The surface covered by this binder consisted mostly of two loops and a strand, with the start of a helix alongside. It offered a tryptophan, several prolines and valines, and backbone groups available for hydrogen bonding. It belonged to an Asp23/Gls24 family envelope stress response protein from Mycobacteriaceae, and the sequence used may represent one domain of that protein.

Target sequence: MAEIGPDVDPGERGRLTVRNRAVERITEAAALHAPGVHRHGSGLGRLAGRELPRIDVDVAGDRVRADVEVAVEWGRPLADTAAAVRREITDALTHHGGLVVDGVRVHVAAVIPPSAQPQRSVT

The starting design, an 87-residue minibinder: DPITVEEVLRLIRQAEDYFRENLAAVERGETNIPQLLAPGMRRFLRRGIRQLRQLRRDLEAGRVSREEAARRRFEILLEGMRVAAQN

Here is the predicted structure of the unmutated complex.
Amino acid sequence: MAEIGPDVDPGERGRLTVRNRAVERITEAAALHAPGVHRHGSGLGRLAGRELPRIDVDVAGDRVRADVEVAVEWGRPLADTAAAVRREITDALTHHGGLVVDGVRVHVAAVIPPSAQPQRSVT
Amino acid sequence: DPITVEEVLRLIRQAEDYFRENLAAVERGETNIPQLLAPGMRRFLRRGIRQLRQLRRDLEAGRVSREEAARRRFEILLEGMRVAAQN
Repeated sequence: MAEIGPDVDPGERGRLTVRNRAVERITEAAALHAPGVHRHGSGLGRLAGRELPRIDVDVAGDRVRADVEVAVEWGRPLADTAAAVRREITDALTHHGGLVVDGVRVHVAAVIPPSAQPQRSVT
Repeated sequence: DPITVEEVLRLIRQAEDYFRENLAAVERGETNIPQLLAPGMRRFLRRGIRQLRQLRRDLEAGRVSREEAARRRFEILLEGMRVAAQN
């Protein structure tokens, strides 16, 4: 449950919490859409808050900032992948969330085994 | 359509650049990725850069086939995950 500033009454606090969860789900889906980004961690990791992607959003009115941690396949250029994730999140929050995106920070928090060879090995 | 020698050379260069970028990030303290901070990772990345350079030269000289070069590149890349898994 997200912390709410002192200027918000209790009824607004509950409404903001529900909205933040919806925005988090949009952000997570967008991150997972980027090539080379996958869920990482177990159900126990989720209980401990260690599952990736990890999503932190700050929604104020119609505006949002997102701080996101992702797991990326080993061997993918990390900066290019992070940029792709940022684009996916910005597009999703704008088009599906109807929000003004103030900023998206993306950090690669883990590298994971690739799911396939990066190129064909046949002649 | 078979993969060309030039395409395999490009892939070897990309892997080398990937290792260089990650080694630089580790050496400058500019990453908190646990897998990159594993014991032995800096040594692995340095060795991997040398191995990939030699693999490229071997392919250019015809000392290895394109198929073997592609296989070796992939194995060098994957060894990084084994190093990352060590305590």

All structures and effects here came from computed predictions and comparisons between them, and none was measured.

The starting interface had two main parts. Binder Tyr18, Leu36, Met41, Leu77 and Met81 gathered around target Trp74, while Ile33 and Gln35, in a binder loop, lay against the target strand around Val111. Each mutant was made from the current lead, meaning the best design up to that point, and was judged against it.

The Gln14Asp mutation compromised predicted affinity for the target. Gln14, in the binder's first helix, had made no lasting contact with the target, and the mutant could not be placed on it reliably. Aspartate is shorter than glutamine and carries a negative charge, but the contacts did not reveal why the change mattered in this design.

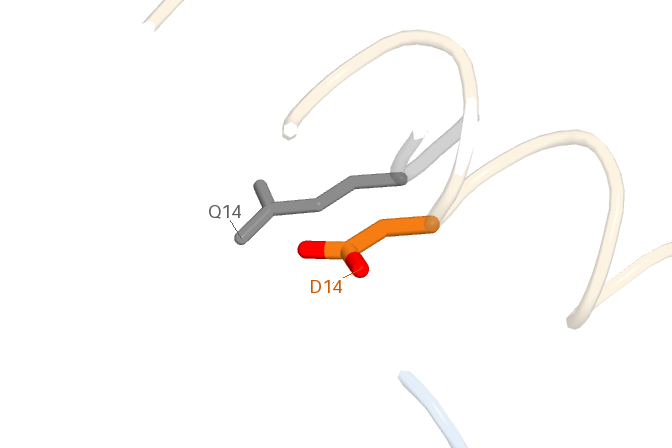
Binder Gln14Asp, with no target residue near enough to draw; in the close-ups, old side chains are gray, new ones orange and target residues blue. Each close-up shows one of several predicted models, with close polar atoms joined by dashes; a bond that most other predictions lack is treated as absent in the text.

When Ile33Asp was made, binding was predicted to be poorer. Binder Ile33 had rested against target Val108, Ala110 and Val111, and no dependable bound arrangement emerged with aspartate. Burying a charge among such nonpolar residues means stripping away its water with little in return, which probably contributed to the decline.

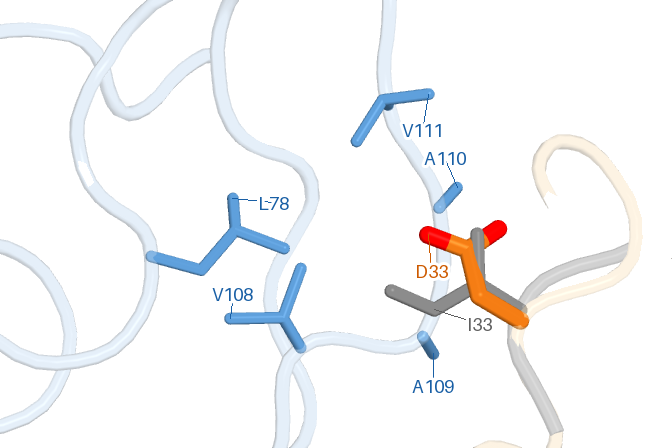
Binder Ile33Asp, overlaid on the earlier pose, with target Leu78 and Val108 to Val111.

All told, the Leu77Val variant was expected to bind more weakly. Leu77, in the binder's third helix, had pressed against target Trp74 and hydrogen-bonded to it through its own backbone. The mutant's placement was uncertain. Valine is also hydrophobic, but it has less reach and suits helices less well, and either difference could have disturbed that pairing.

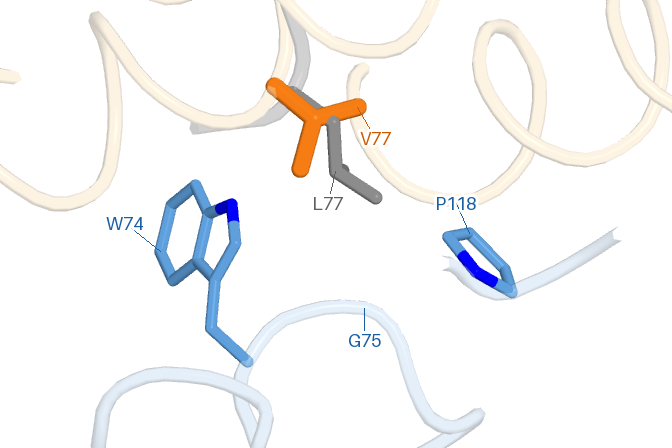
Binder Leu77Val, overlaid on the earlier pose, with target Trp74, Gly75 and Pro118.

For Phe74Ser, the computed verdict on binding was favorable. Neither residue at this position in the binder's third helix touched the target consistently, and binder Leu36 lost its contact with target Trp74, so the contacts did not account for the gain. This mutant became the current lead.

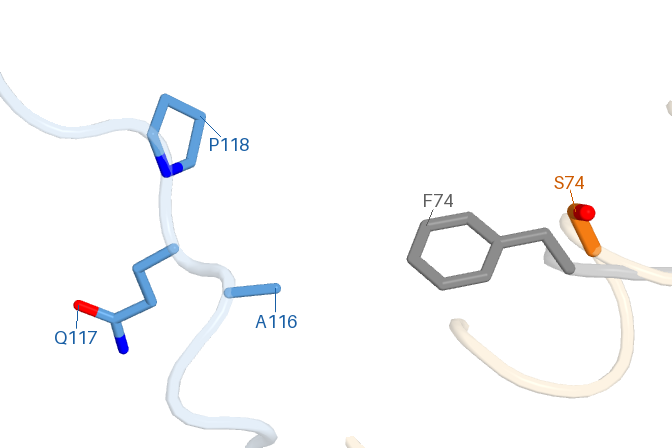
Binder Phe74Ser near target Ala116, Gln117 and Pro118.

The predicted effect of Asn22Lys + Ile33Asn + Met81Pro on binding, judged against the current lead, was a large reduction. Binder Asn22 had grazed target Leu78, Ile33 had covered target Val108 to Val111, and Met81 had met target Trp74, Pro113 and Pro114. No reliable complex was obtained. A polar residue on the nonpolar strand and a proline in the third helix were both plausible causes, but their shares could not be separated.

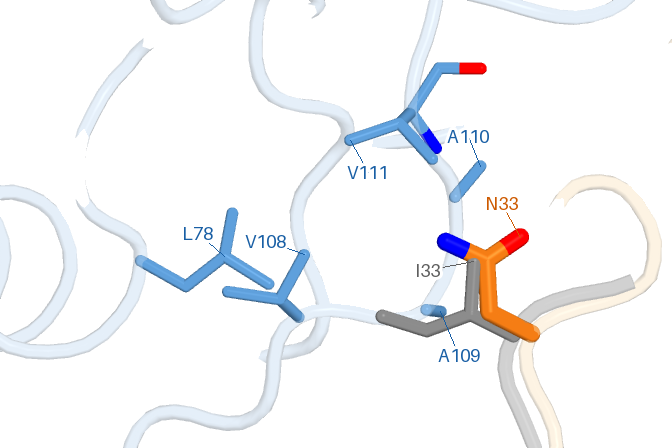
Binder Ile33Asn, overlaid on the earlier pose, with target Leu78 and Val108 to Val111.

With Tyr18Phe + Ile33Asn + Gln35Phe, the binder's modelled hold on the target loosened greatly. Binder Tyr18 had lain along target Trp74 to Arg76 and hydrogen-bonded to the Gly75 backbone, while binder Gln35 had bonded to the backbone of target Val111. Phenylalanine's side chain can form neither bond, and the hydrophobic Ile33 was gone as well. Any of these losses might explain why the mutant had no settled position.

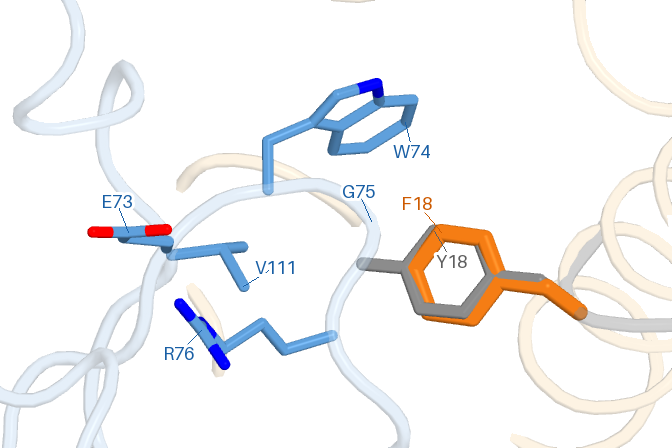
Binder Tyr18Phe, overlaid on the earlier pose, with target Glu73 to Arg76 and Val111.

The Pro34Glu + Gln35Arg + Met81His mutations severely compromised predicted affinity. Binder Pro34 had only brushed target Ala109, although its rigid ring may have shaped the loop between Ile33 and Gln35. The other two mutations replaced the binder's hydrogen-bond partner for target Val111 and put a polar ring where methionine had met target Trp74. The prediction was too uncertain to show new contacts.

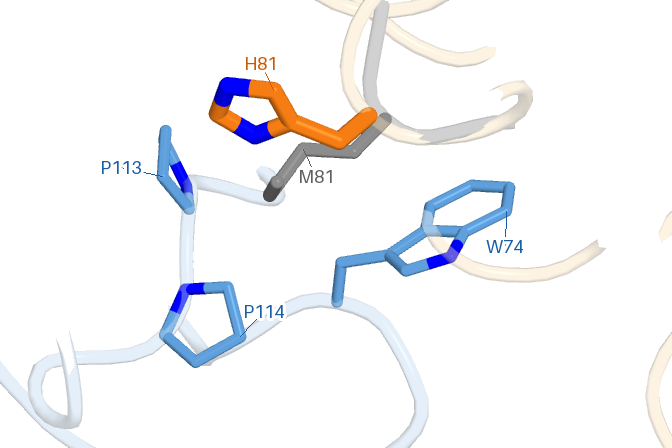
Binder Met81His, overlaid on the earlier pose, with target Trp74, Pro113 and Pro114.

When Asp17Ile was made, binding was expected to be much poorer. Asp17, in the binder's first helix, had no regular partner on the target, and the mutant gave no trustworthy complex. The contacts left the drop in this background unexplained.

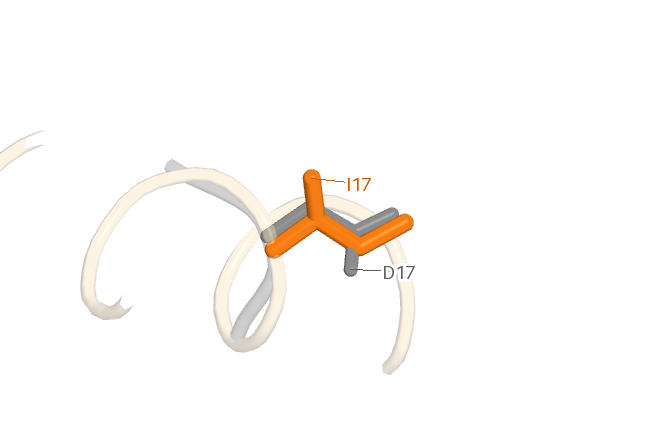
Binder Asp17Ile, overlaid on the earlier pose, with no target residue near enough to draw.

All told, the Asn22Lys + Gln35Phe + Leu37Arg + Met81Leu variant was predicted to bind far more weakly. Binder Leu37 had made no steady contact and Asn22 only a faint one, whereas Gln35 had bonded to target Val111 and Met81 had leaned on target Trp74. That made the latter two mutations the more obvious suspects, though the mutant's position was unresolved and the two added positive charges could also have mattered.

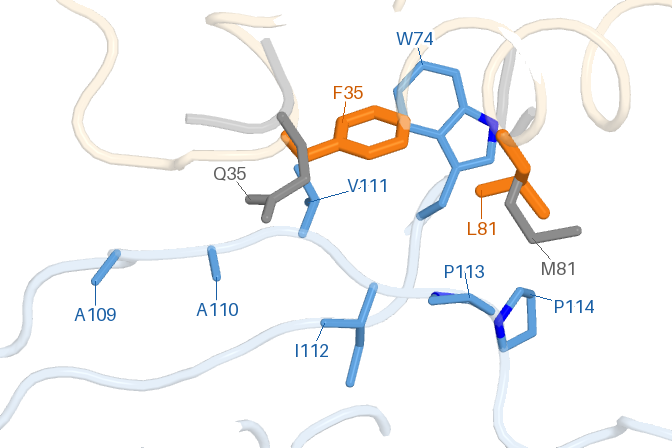
Binder Met81Leu + Gln35Phe, overlaid on the earlier pose, with target Trp74 and Ala109 to Pro114.

For Ile33Asn + Gln35Phe + Met81Asp, the computed binding verdict was strongly unfavorable. Binder Ile33 and Gln35 had held the target strand, and Met81 had helped cover target Trp74. Two hydrophobic side chains became polar while a hydrogen-bonding one became hydrophobic, probably mismatching both parts of the interface. No convincing bound arrangement remained.

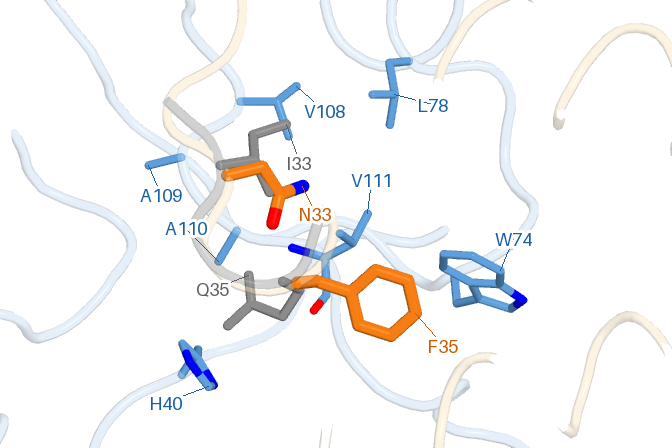
Binder Ile33Asn + Gln35Phe, overlaid on the earlier pose, with target His40, Trp74, Leu78 and Val108 to Val111.

The modelled effect of Tyr18Leu + Gln35Phe + Met81Ile on binding was a steep reduction from the current lead. The mutant, which could not be positioned with confidence, lacked the side chains that had bonded to the backbone of target Gly75 and Val111. It also had a branched residue in place of the flexible methionine beside target Trp74. Hydrophobic character alone was apparently not enough for this surface.

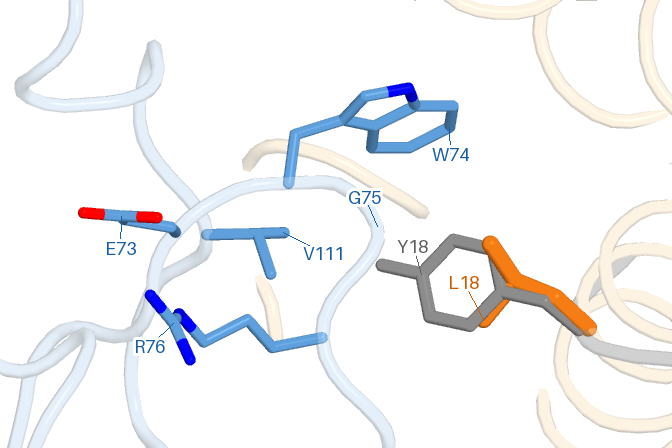
Binder Tyr18Leu, overlaid on the earlier pose, with target Glu73 to Arg76 and Val111.

With Val5Ala + Gln14Asp + Tyr18Ser + Ser74Phe, the binder's predicted hold tightened. Where binder Tyr18 had bonded to the backbone of target Gly75, the small Ser18 bonded to that of Arg76, touching both residues but no longer Trp74. Binder Asp14 now met target Pro77, and the restored Phe74 met target Pro114, while binder position 5 stayed out of contact. Elsewhere, binder Glu21 settled against target Leu78 and gained hydrogen bonds to the backbone of Leu78 and Ala79. A carboxylate suits such a place, because backbone NH groups at the start of a helix lack partners within it.

The smaller residue at position 18 may have let the binder's first helix sit closer, but no single mutation could be credited. Gln14Asp had been harmful alone and removing Phe74 had helped, which suggested that their effects could depend on the surrounding sequence. All four mutations were carried forward in the current lead.

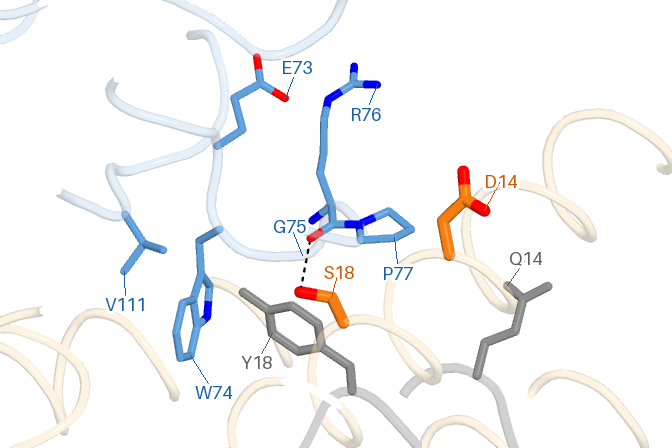
Binder Tyr18Ser + Gln14Asp with target Glu73 to Pro77 and Val111.

The Ala15Arg + Ile33Lys + Gly80Asn mutations sharply compromised computed affinity. Binder Ala15 had shared a backbone-to-backbone hydrogen bond with target Gly75, and binder Gly80 had just reached target Trp74. Larger residues at these sites may have crowded the target loop, while lysine brought a charge to the position facing the nonpolar strand. The mutant's own contacts could not be established.

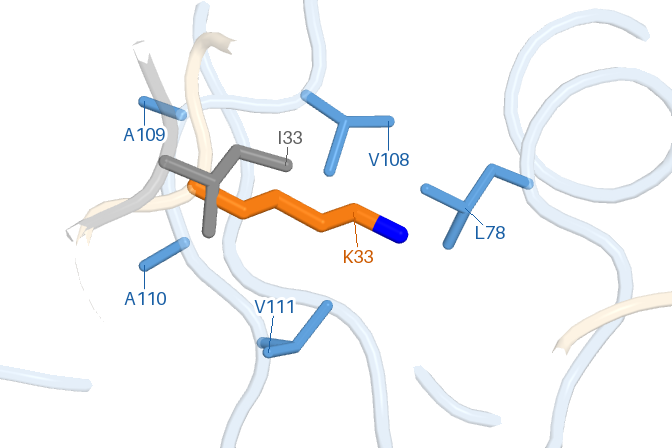
Binder Ile33Lys, overlaid on the earlier pose, with target Leu78 and Val108 to Val111.

When Phe19Trp + Met41Leu + Leu77Ser was made, binding was predicted to be far poorer. The three original residues, one from each binder helix, had all touched target Trp74, and Leu77 had also reached target Gly75 and Pro114. Enlarging one wall of this pocket, reshaping another and making the third small and polar probably spoiled the fit. No dependable complex was found.

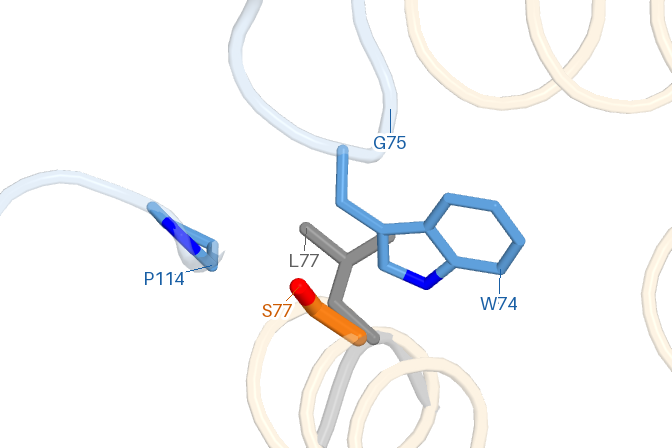
Binder Leu77Ser, overlaid on the earlier pose, with target Trp74, Gly75 and Pro114.

All told, the Ile33Leu variant was expected to bind much more weakly. Binder Ile33 had nestled against target Val108, Ala110 and Val111, whereas the leucine mutant had no clear placement. The two residues match in size and are similarly hydrophobic, but isoleucine branches one carbon nearer the backbone. The site therefore seemed to select for shape as well as chemistry.

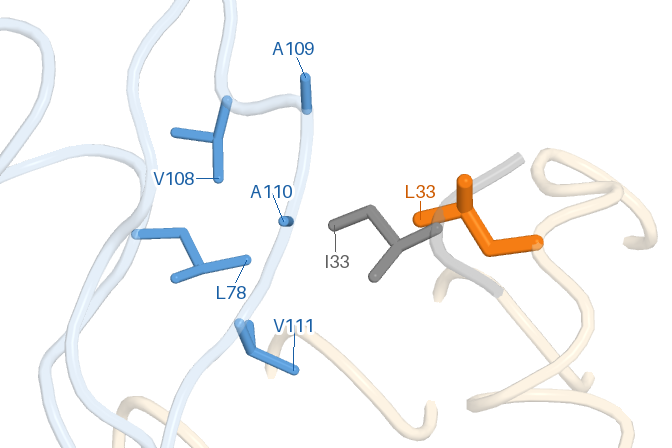
Binder Ile33Leu, overlaid on the earlier pose, with target Leu78 and Val108 to Val111.

For Asp17Pro, the predicted binding verdict was neutral. Neither residue engaged the target steadily, but the binder shifted. Its Ser18 and Asn22 gained hydrogen bonds to the backbone of target Gly75 and Arg76, respectively, while its Glu21 came near the like charge of target Asp80. Packing was lost between binder Asp14, Ser18 and Phe19 and their respective target partners Pro77, Gly75 and Trp74. Gains and losses may have roughly cancelled, and the current lead was kept.

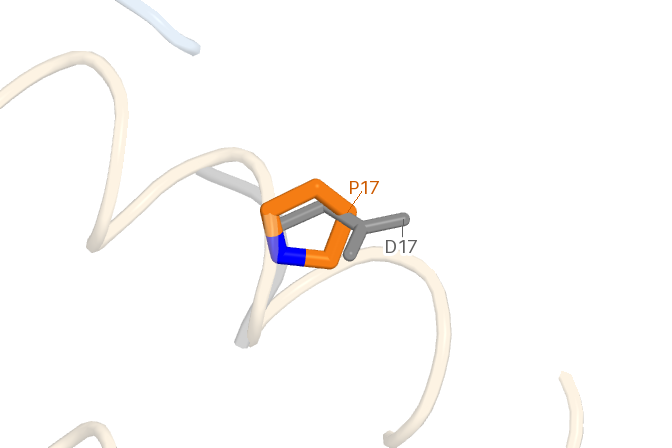
Binder Asp17Pro, with the earlier binder overlaid on the new pose and no target residue near enough to draw.

The computed effect of Phe44Tyr on binding, set against the current lead, was a large reduction. Phe44, in the binder's second helix, had lined the pocket for target Trp74, and the mutant's binding mode was uncertain. Tyrosine adds only a hydroxyl, so the pocket perhaps lacked either room or a hydrogen-bond partner for it.

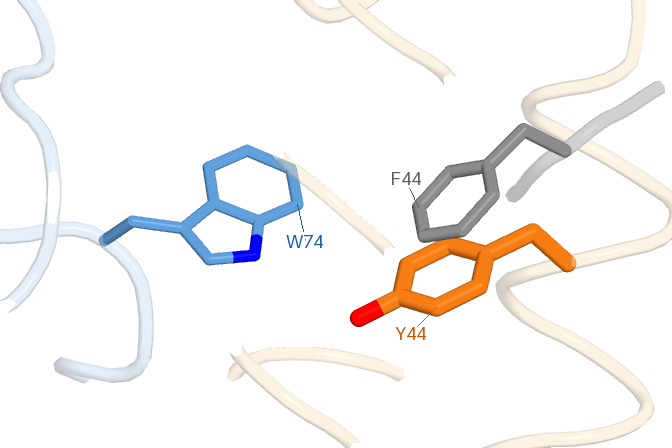
Binder Phe44Tyr beside target Trp74.

With Ile33Thr, the modelled hold on the target loosened markedly. The contacts of binder Ile33 with target Val108, Ala110 and Val111 gave way to an unreliable placement. Threonine keeps isoleucine's early branch but is smaller and polar. Taken with the leucine result, this suggested that the position needed branching and nonpolar bulk together.

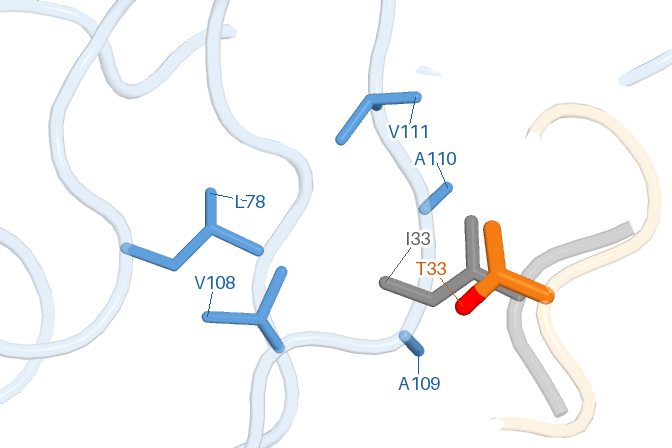
Binder Ile33Thr, overlaid on the earlier pose, with target Leu78 and Val108 to Val111.

The Asp17Ile + Ala25Leu + Asn32Thr mutations greatly boosted predicted affinity. None of the three original residues had made lasting contact with the target. Now binder Ile17 lay against target Pro77 and binder Leu25 lightly touched target Leu78, while Thr32 in the binder loop still had no steady partner. The added nonpolar surface along the first helix plausibly suited the proline ring and its neighbor.

Asp17Ile alone had been very damaging in an earlier lead, before binder Asp14 and Glu21 engaged this stretch of the target. Either that changed background or the two accompanying mutations could have made the difference, so the gain belonged to the set. This mutant became the current lead.

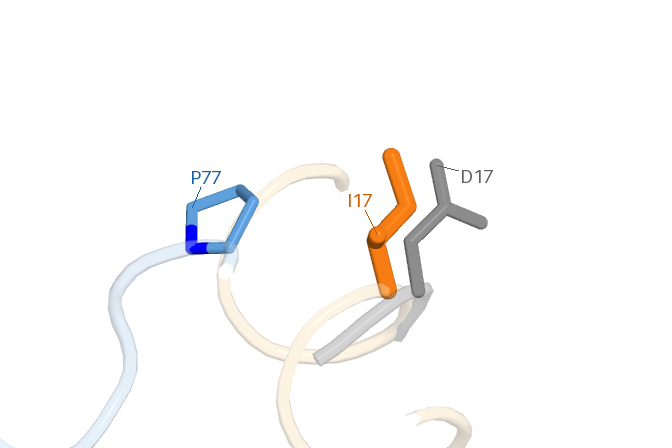
Binder Asp17Ile beside target Pro77.

That design was the best overall and ranked far above the start in predicted binding. It differed from the start by Val5Ala + Gln14Asp + Asp17Ile + Tyr18Ser + Ala25Leu + Asn32Thr, binder position 74 having returned to phenylalanine.

Final sequence: DPITAEEVLRLIRDAEISFRENLALVERGETTIPQLLAPGMRRFLRRGIRQLRQLRRDLEAGRVSREEAARRRFEILLEGMRVAAQN

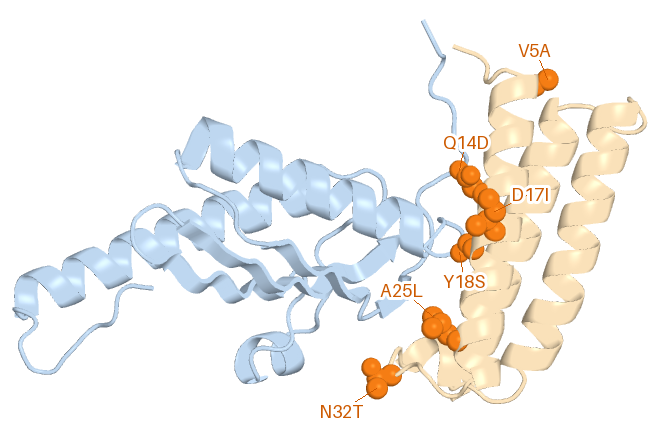
The whole final complex, with the target pale blue, the binder pale orange and side chains that differ from the start shown as orange spheres.

Taken together, the predictions favored a binder that enclosed target Trp74 in a closely fitted nonpolar pocket, built here from binder Phe19, Leu36, Met41, Phe44, Leu45, Leu77 and Met81. Single mutations supported phenylalanine over tyrosine at binder position 44 and leucine over valine at 77. Against target Val108 to Val111, the predictions favored isoleucine at binder position 33 and a glutamine at 35 that could bond to the backbone. The evidence for binder Gln35 and Met81 was less direct, because they were only changed alongside other residues.

Along target Gly75 to Ala79, the favored combination was a small hydrogen-bonding serine at binder position 18, a glutamate at 21 facing the start of the target helix, and Asp14 and a hydrophobic Ile17 against target Pro77. The mutations at 14 and 17 succeeded only in combinations. Binder Phe74 and Leu78 added nonpolar cover over target Pro114, although serine at 74 had been preferred in the starting background. The predictions argued against charged, polar or differently branched residues at binder position 33, against polar or shortened side chains in the tryptophan pocket, and against combinations that traded hydrogen bonds to the target backbone for hydrophobic bulk.